Scientist: A tryptophan in one of the target's loops stands out at this site. The target is a TFIIB-type zinc ribbon-containing protein from the Bacteroidota/Chlorobiota group, and its sequence is MNECKTERNDPYTNNKGTMKRFKDKGELLSHFYDYRIVACPKCSKPVDLQDLKVTCIHCGFNKEFKPVDSWYSLHPITVEIEDFLKISCCGHTLWAMNLEHLDFLERYVESDLRERAPNINKSLASRLPKWIKSKKNRSEILKGISRLRLRLNENNYKSKNTPS

The starting design, a 69-residue minibinder, is SIDEFIKNRGFKFSAEDKQELIDKLRELKAAGKSEDEVVDAIFDLLNEQDNESGFYPEAEDVMIMYDLV

Folding the sequences together gives this model.
Amino acid sequence: MNECKTERNDPYTNNKGTMKRFKDKGELLSHFYDYRIVACPKCSKPVDLQDLKVTCIHCGFNKEFKPVDSWYSLHPITVEIEDFLKISCCGHTLWAMNLEHLDFLERYVESDLRERAPNINKSLASRLPKWIKSKKNRSEILKGISRLRLRLNENNYKSKNTPS
Amino acid sequence: SIDEFIKNRGFKFSAEDKQELIDKLRELKAAGKSEDEVVDAIFDLLNEQDNESGFYPEAEDVMIMYDLV
Repeated sequence: MNECKTERNDPYTNNKGTMKRFKDKGELLSHFYDYRIVACPKCSKPVDLQDLKVTCIHCGFNKEFKPVDSWYSLHPITVEIEDFLKISCCGHTLWAMNLEHLDFLERYVESDLRERAPNINKSLASRLPKWIKSKKNRSEILKGISRLRLRLNENNYKSKNTPS
Repeated sequence: SIDEFIKNRGFKFSAEDKQELIDKLRELKAAGKSEDEVVDAIFDLLNEQDNESGFYPEAEDVMIMYDLV
């Protein structure tokens, strides 16, 4: 893959070592619908909701869900079940669908420069709530993200999609 | 109905935020705005509401709600 020669003026500042850049590639929230990390309804441990099904490896809870409306979508987001990745942050609730969504939020929040491609004002990045976009909240949000990652680790989360 | 759609999609709106959304959709429909104008206006509204859920309608959901008002 031929990366274009860097002809952009890279305005790195050295006060923090390396300036971090976020490039909005037009991702939508639905880009992250492959699976959803939920709290098991029986034992509250983190498990994957995927293909409208939960099979809890911790306690054996097992349930298949069906679409409930005439606008049919097999979105995991339409399933009434508690997200595991949520935490109070900045007077709001910070939440993520899964690890990829959490990584997206982290990359956005930690960046010093947030680039938009033309005509992608409908992207997830462009639609983030103002409190997440505010750089004054950066430190608290990154701490919240770190706490969410720690909670997954402390609760023995095993992703079917990233077996590291 | 729009209320049923919002519930089934799991969008978490306060009663005030939901009514504001419905009123804005009706306003945009009465004004005959284009799809792009409707989506942009609703995204601005949703961003201003600063929803704690972080669970946002996408453009397709906006236009479904638009049709339901």

How do they meet?

Colleague: All the structures and binding effects here are computed, not measured. That tryptophan, the target's W71, touches the binder's first and fourth helices. The binder's third helix lies against target residues N121, K122 and R127, and the loop after it reaches target residues L29, S30, H92 and W95. Each trial changes the binder and is compared with the working design, the best so far.

Scientist: Does N8→F make a better or a worse binder?

Colleague: A better one, by prediction. In the binder's first helix, N8 touches only the target's V68, while F8 also reaches W71 and T78. A large nonpolar ring probably covers this patch better than a small amide. Elsewhere, the binder's D40 gains a salt bridge to the target's K122. N8→F enters the working design.

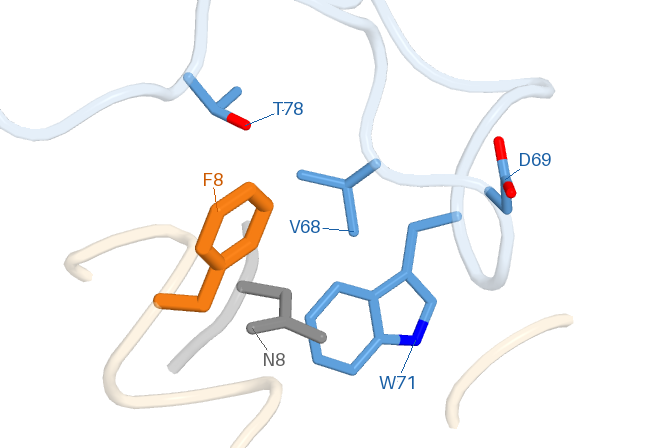
N8→F beside target residues V68, W71 and T78, with the old side chain gray, the new one orange and the target blue. Throughout, dashed lines are the polar contacts of just the one model drawn; the text goes by what most predictions agree on, which may be fewer bonds.

Scientist: Is the variant with F8→M, S53→N and L68→Y better, worse or the same?

Colleague: Far worse in the model, with no reliable placement on the target. It gives up the ring at position 8, alters a loop residue whose backbone bonds to the target's W95, and enlarges one that grazes W71. The blame can't be divided among them.

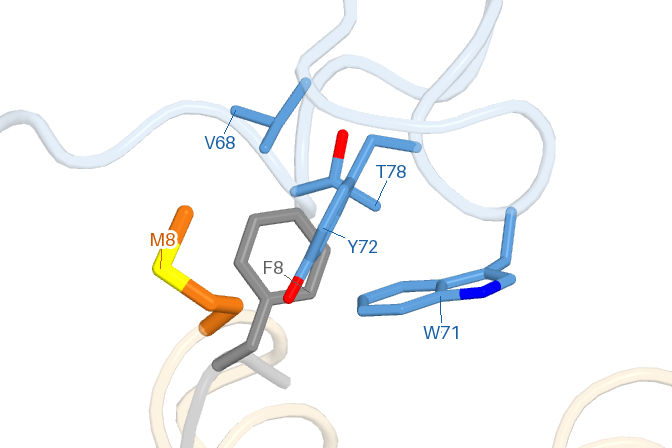
F8→M near target residues V68, W71, Y72 and T78.

Scientist: Are E4→I and F8→Y together harmful or helpful to the complex?

Colleague: Very harmful, the prediction says. Both sit in the first helix, where E4 brushes the target's W71 and F8 rests on it. One change removes a charge and the other adds a hydroxyl, but without a dependable pose the contacts can't say which matters.

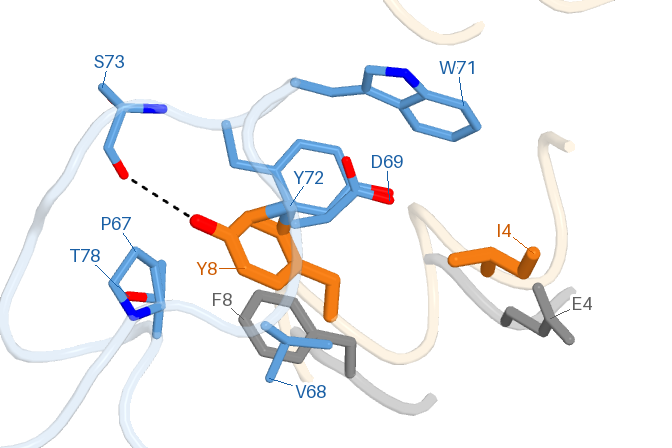
E4→I and F8→Y near target residues V68, W71 and T78.

Scientist: Does Y56→I give a better or a worse binder?

Colleague: A much worse one, as computed. From the binder's loop, Y56 spans the target's L29, L124 and R127, whereas the shorter isoleucine reaches only R127. The binder's N47 also loses its hydrogen bond to R127. Either loss could be responsible.

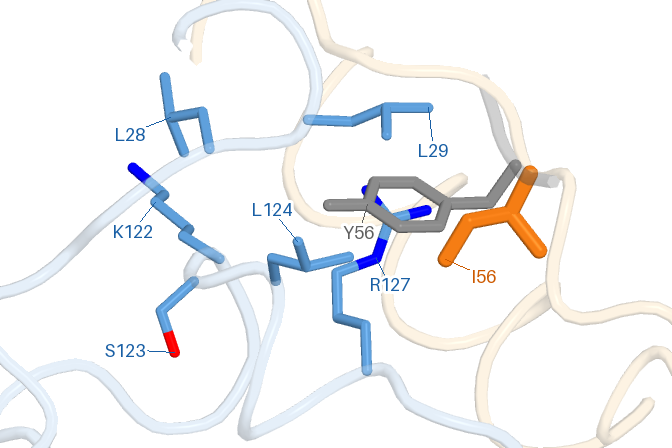
Y56→I near target residues L29, L124 and R127.

Scientist: How does a variant with D40→N, L46→Q and Y56→I compare?

Colleague: It is predicted to be better, and all three changes are kept. I56 again touches only the target's R127, and the binder's N47 again loses its bond. But in the third helix, Q46 now hydrogen bonds to R127, where leucine merely lay against it. That may compensate, although N40, which trades a salt bridge to the target's K122 for light contact, could also contribute. A change that hurts alone can belong to a successful combination.

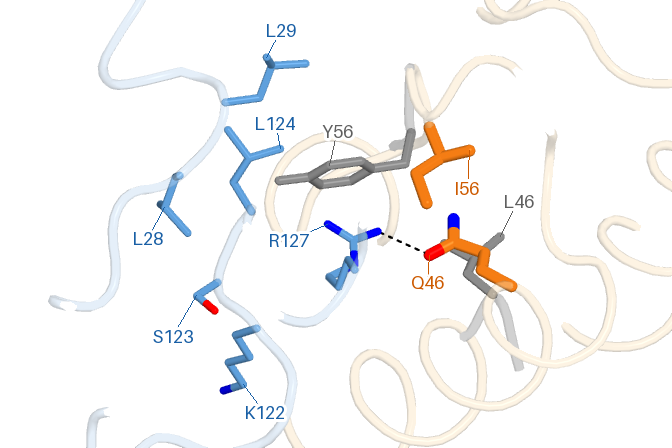
Y56→I and L46→Q near target residues L29, L124 and R127.

Scientist: Does F8→Y by itself harm or help?

Colleague: It is expected to harm. F8 now lies on the target's W71 and T78, and tyrosine adds V68 and Y72, so lost contact is no explanation. Perhaps the hydroxyl is costly to bury there. F8 stays.

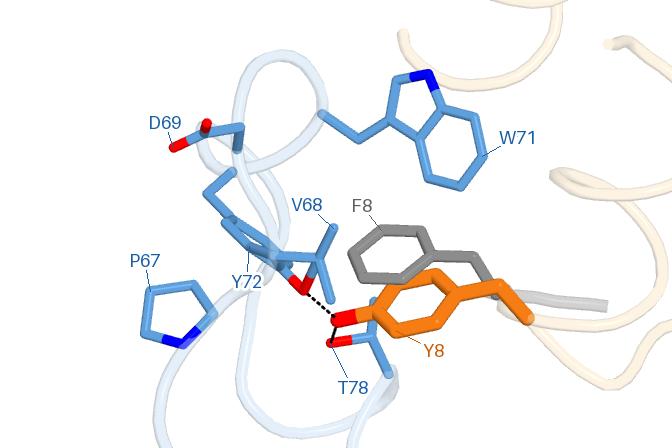
F8→Y near target residues V68, W71, Y72 and T78.

Scientist: Is the binder better or worse with D61→W?

Colleague: Far worse, by prediction. D61, in the fourth helix, hydrogen bonds to the target's Y72. Tryptophan removes that carboxylate and needs much more room, either of which might explain why no convincing complex forms in the model.

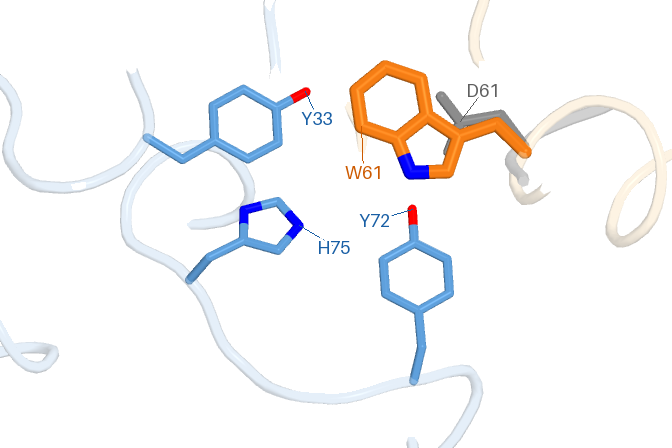
D61→W laid onto the earlier design's pose, near target residues Y33, Y72 and H75.

Scientist: Is the F43→L variant better, worse or the same?

Colleague: Much worse as modelled, and its position on the target becomes uncertain. From the third helix, F43 lies against the target's N121, K122 and R127. A flat ring suits the long stems and positive ends of lysine and arginine, and leucine probably can't supply that fit.

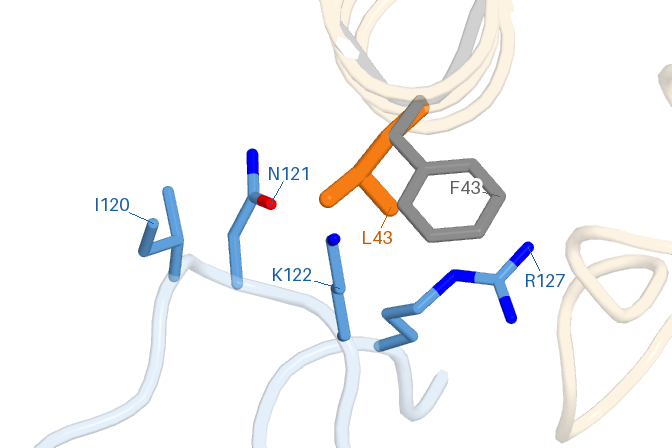
F43→L laid onto the earlier design's pose, near target residues N121, K122 and R127.

Scientist: Are F8→Y, Q46→K and D61→I harmful or helpful together?

Colleague: Strongly harmful in the prediction, with no settled pose. Y8 is already unfavorable alone, K46 puts a positive charge where glutamine bonds to the target's R127, and I61 cannot keep the bond to its Y72. Each is a plausible cause.

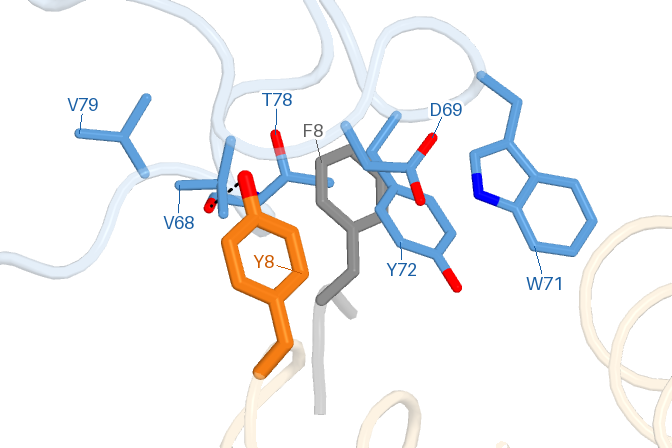
F8→Y near target residues V68, W71 and T78.

Scientist: Do V39→M, N40→L and L68→Q make a better or a worse binder?

Colleague: A far worse one, computationally. The original residues only skim the target's K122, N121 and W71. M39 makes no lasting contact, L40 grazes N121, and Q68 still grazes W71. The binder's R9 loses a hydrogen bond to the target's Y72, but these small differences hardly explain so large a drop.

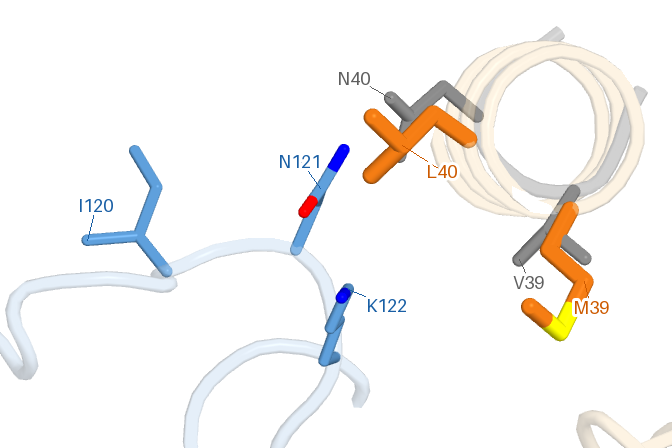
V39→M and N40→L near target residues I120, N121 and K122.

Scientist: Where does a variant with S1→M, F43→Y and D50→Y stand?

Colleague: Far below the working design, by prediction. M1 loses a faint contact with the target's W71, and Y43 keeps K122 and R127 but misses N121. In the binder's loop, D50 hydrogen bonds to the backbone of the target's K130, while Y50 finds no stable partner. The whole binder shifts, so the damage may spread beyond these positions.

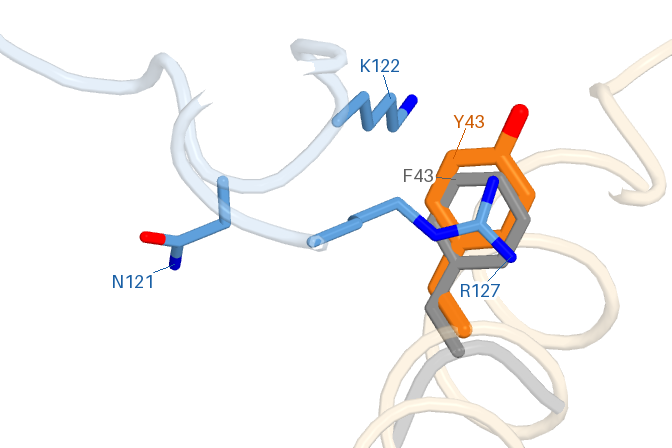
F43→Y near target residues N121, K122 and R127.

Scientist: Do Q46→I and E52→R harm or help the complex?

Colleague: They are predicted to harm it greatly. Isoleucine cannot make Q46's bond to the target's R127. The loop residue E52 bonds to the target's H92 and, through its backbone, to W131, whereas R52 turns to P129 and the backbone of R127. The binder moves, and a new salt bridge from its K7 to the target's E80 evidently doesn't make up the loss.

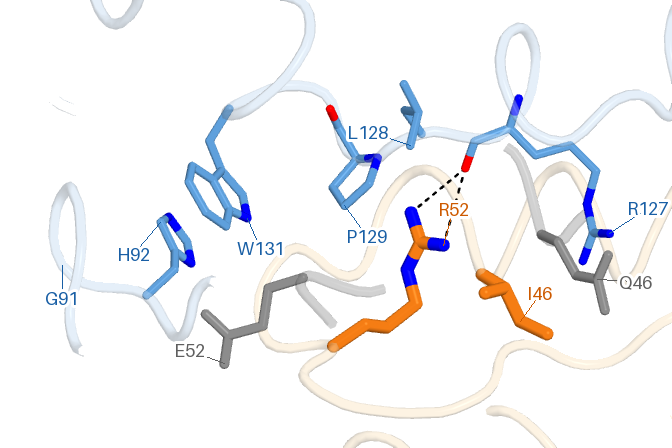
Q46→I and E52→R near target residues H92, R127, P129 and W131.

Scientist: Is it a better or a worse binder with F8→L, E58→R and I64→V?

Colleague: Much worse in the model, which finds no trustworthy arrangement. The loop residue E58 hydrogen bonds to the backbone of the target's L29 and S30 and to the S30 side chain, an acceptor role that arginine is ill suited to fill. The other changes shrink side chains resting on the target's W71, so the cause stays open.

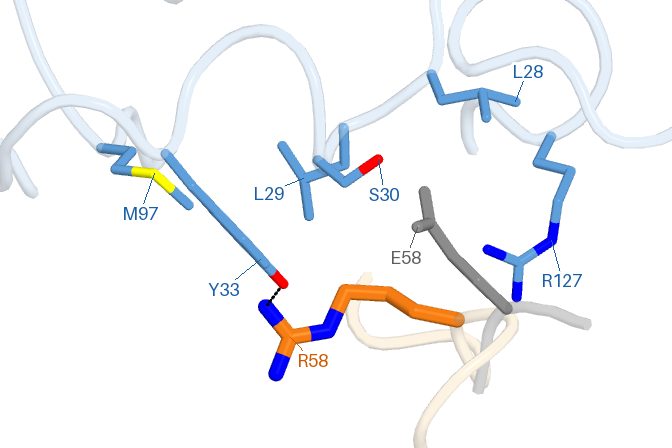
E58→R near target residues L28, L29 and S30.

Scientist: Is the variant with F8→P and E52→Y better, worse or the same?

Colleague: Far worse, as predicted. P8 touches the target's V68 instead of W71 and T78, and proline may disrupt the first helix. In a shifted pose, Y52 leaves the target's H92 and W131 for W95, H101, L128, P129 and I132. Extensive new contact at one position doesn't guarantee a better complex.

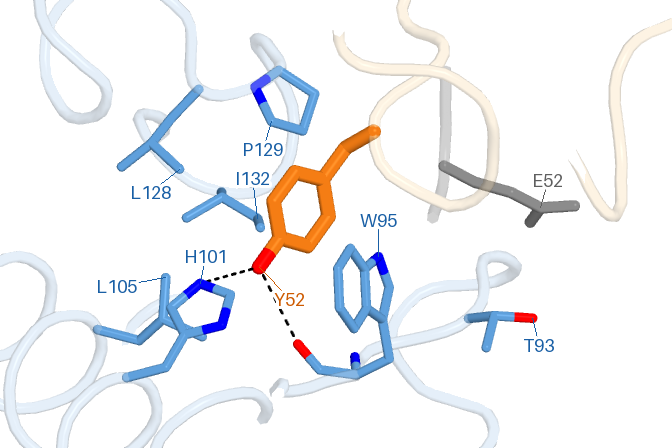
E52→Y, with the old binder laid onto the new pose, near target residues W95, H101, P129 and I132.

Scientist: Is F5→Y harmful or helpful?

Colleague: Neither; the prediction is roughly neutral. In the first helix, F5 lies on the target's W71 and Y72. Tyrosine keeps W71 and trades Y72 for a hydrogen bond to H75, and the binder's R9 likewise moves from Y72 to H75. Gains and losses seem to cancel, and F5 stays.

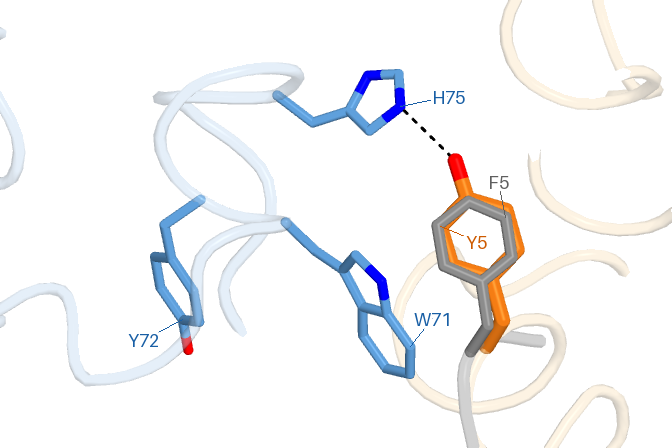
F5→Y near target residues W71, Y72 and H75.

Scientist: Do S1→M, F8→N and D50→Y make the binder better or worse?

Colleague: Far worse, by computation, with no credible pose. The set undoes the favorable N8→F and removes the aspartate that bonds to the target's K130. S1 only brushes the target's W71, but its part can't be separated out.

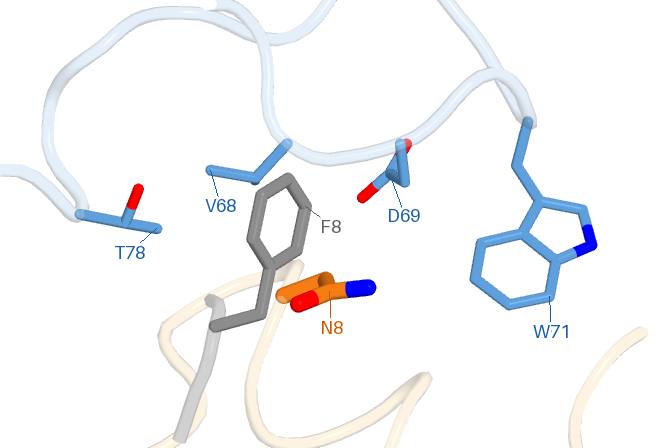
F8→N near target residues V68, W71 and T78.

Scientist: How does the variant with F43→R and E60→Y compare?

Colleague: It is predicted to be much worse, and its placement is unclear. R43 would bring a positive charge beside the target's K122 and R127, which may repel it. Y60 puts a bulky ring where glutamate lies against the target's Y72. Neither is tested alone.

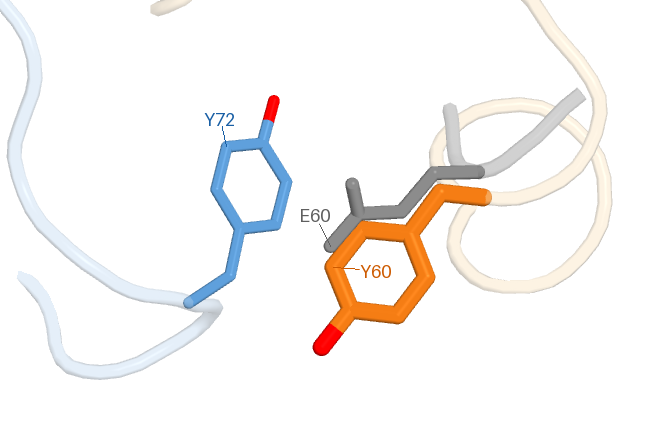
E60→Y laid onto the earlier design's pose, near the target's Y72.

Scientist: Are F43→L and D61→V harmful or helpful?

Colleague: Very harmful as modelled, again without a reliable pose. Valine cannot keep D61's bond to the target's Y72, but F43→L does severe damage alone, so this says little about position 61.

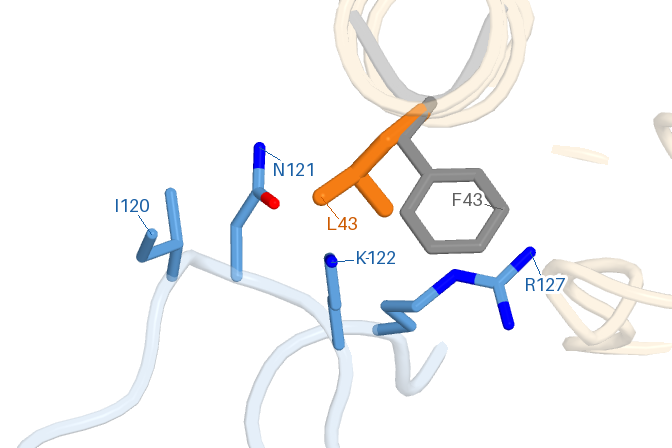
F43→L laid onto the earlier design's pose, near target residues N121, K122 and R127.

Scientist: Do E4→I and E60→P make a better or a worse binder?

Colleague: A better one, by prediction, and both are kept. I4 settles against the target's W71, which glutamate only brushes. P60, in the fourth helix, leaves the target's Y72 and lightly touches L74, while the binder's F5 and R9 also lose Y72. More nonpolar cover on W71 may help, or proline may steady the start of its helix. The pair shares the credit, and shows that I4 is acceptable with F8 in place.

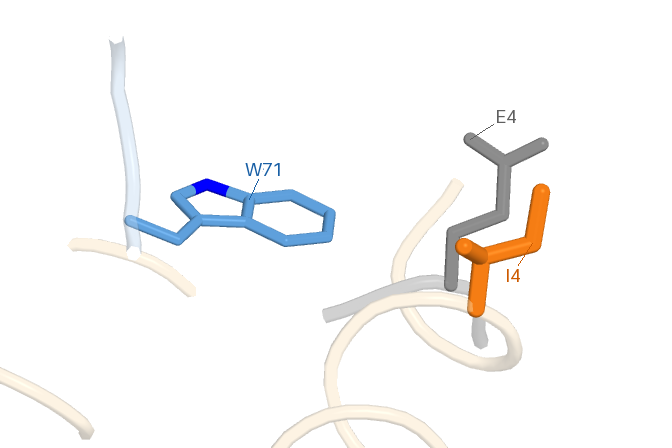
E4→I beside the target's W71.

Scientist: Which design is best overall?

Colleague: The one carrying E4→I, N8→F, D40→N, L46→Q, Y56→I and E60→P. It is predicted to bind far better than the start, with a confidently modelled interface. Its sequence is SIDIFIKFRGFKFSAEDKQELIDKLRELKAAGKSEDEVVNAIFDLQNEQDNESGFIPEAPDVMIMYDLV

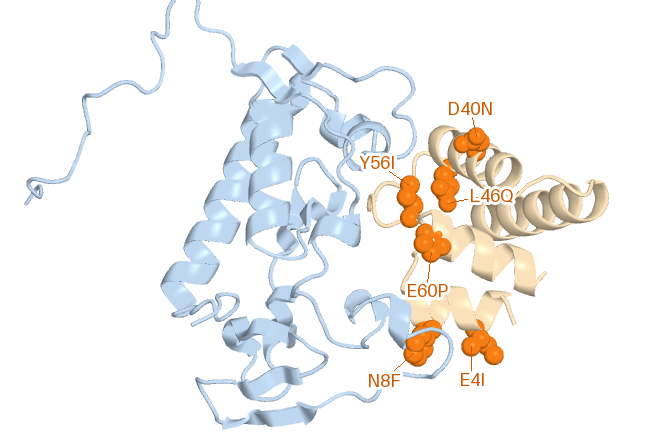
The final complex, with the target pale blue, the binder pale orange and side chains that differ from the start as orange spheres.

Scientist: So what does this target want from a binder?

Colleague: The predictions favor nonpolar side chains around the target's W71, supplied by the binder's I4, F5, F8 and I64. Phenylalanine does better at position 8 than asparagine or tyrosine, while position 5 accepts either ring. Against the target's K122 and R127, they favor phenylalanine at binder position 43 and a hydrogen-bonding partner such as Q46, with I56 supported only in combination.

In the binder's loop, the favored design keeps acidic side chains: D50 at the target's K130, E52 at H92, and E58 at L29 and S30, though none is tested alone. The binder's F55 rests on the target's L29, I77 and W95, and the backbones of S53 and P57 bond to W95 and R127.

The predictions argue against leucine at 43, tryptophan at 61, and Y56→I without its companion changes. They also counsel caution with positive charges facing the target's K122 and R127, and with new contacts gained by shifting the whole binder.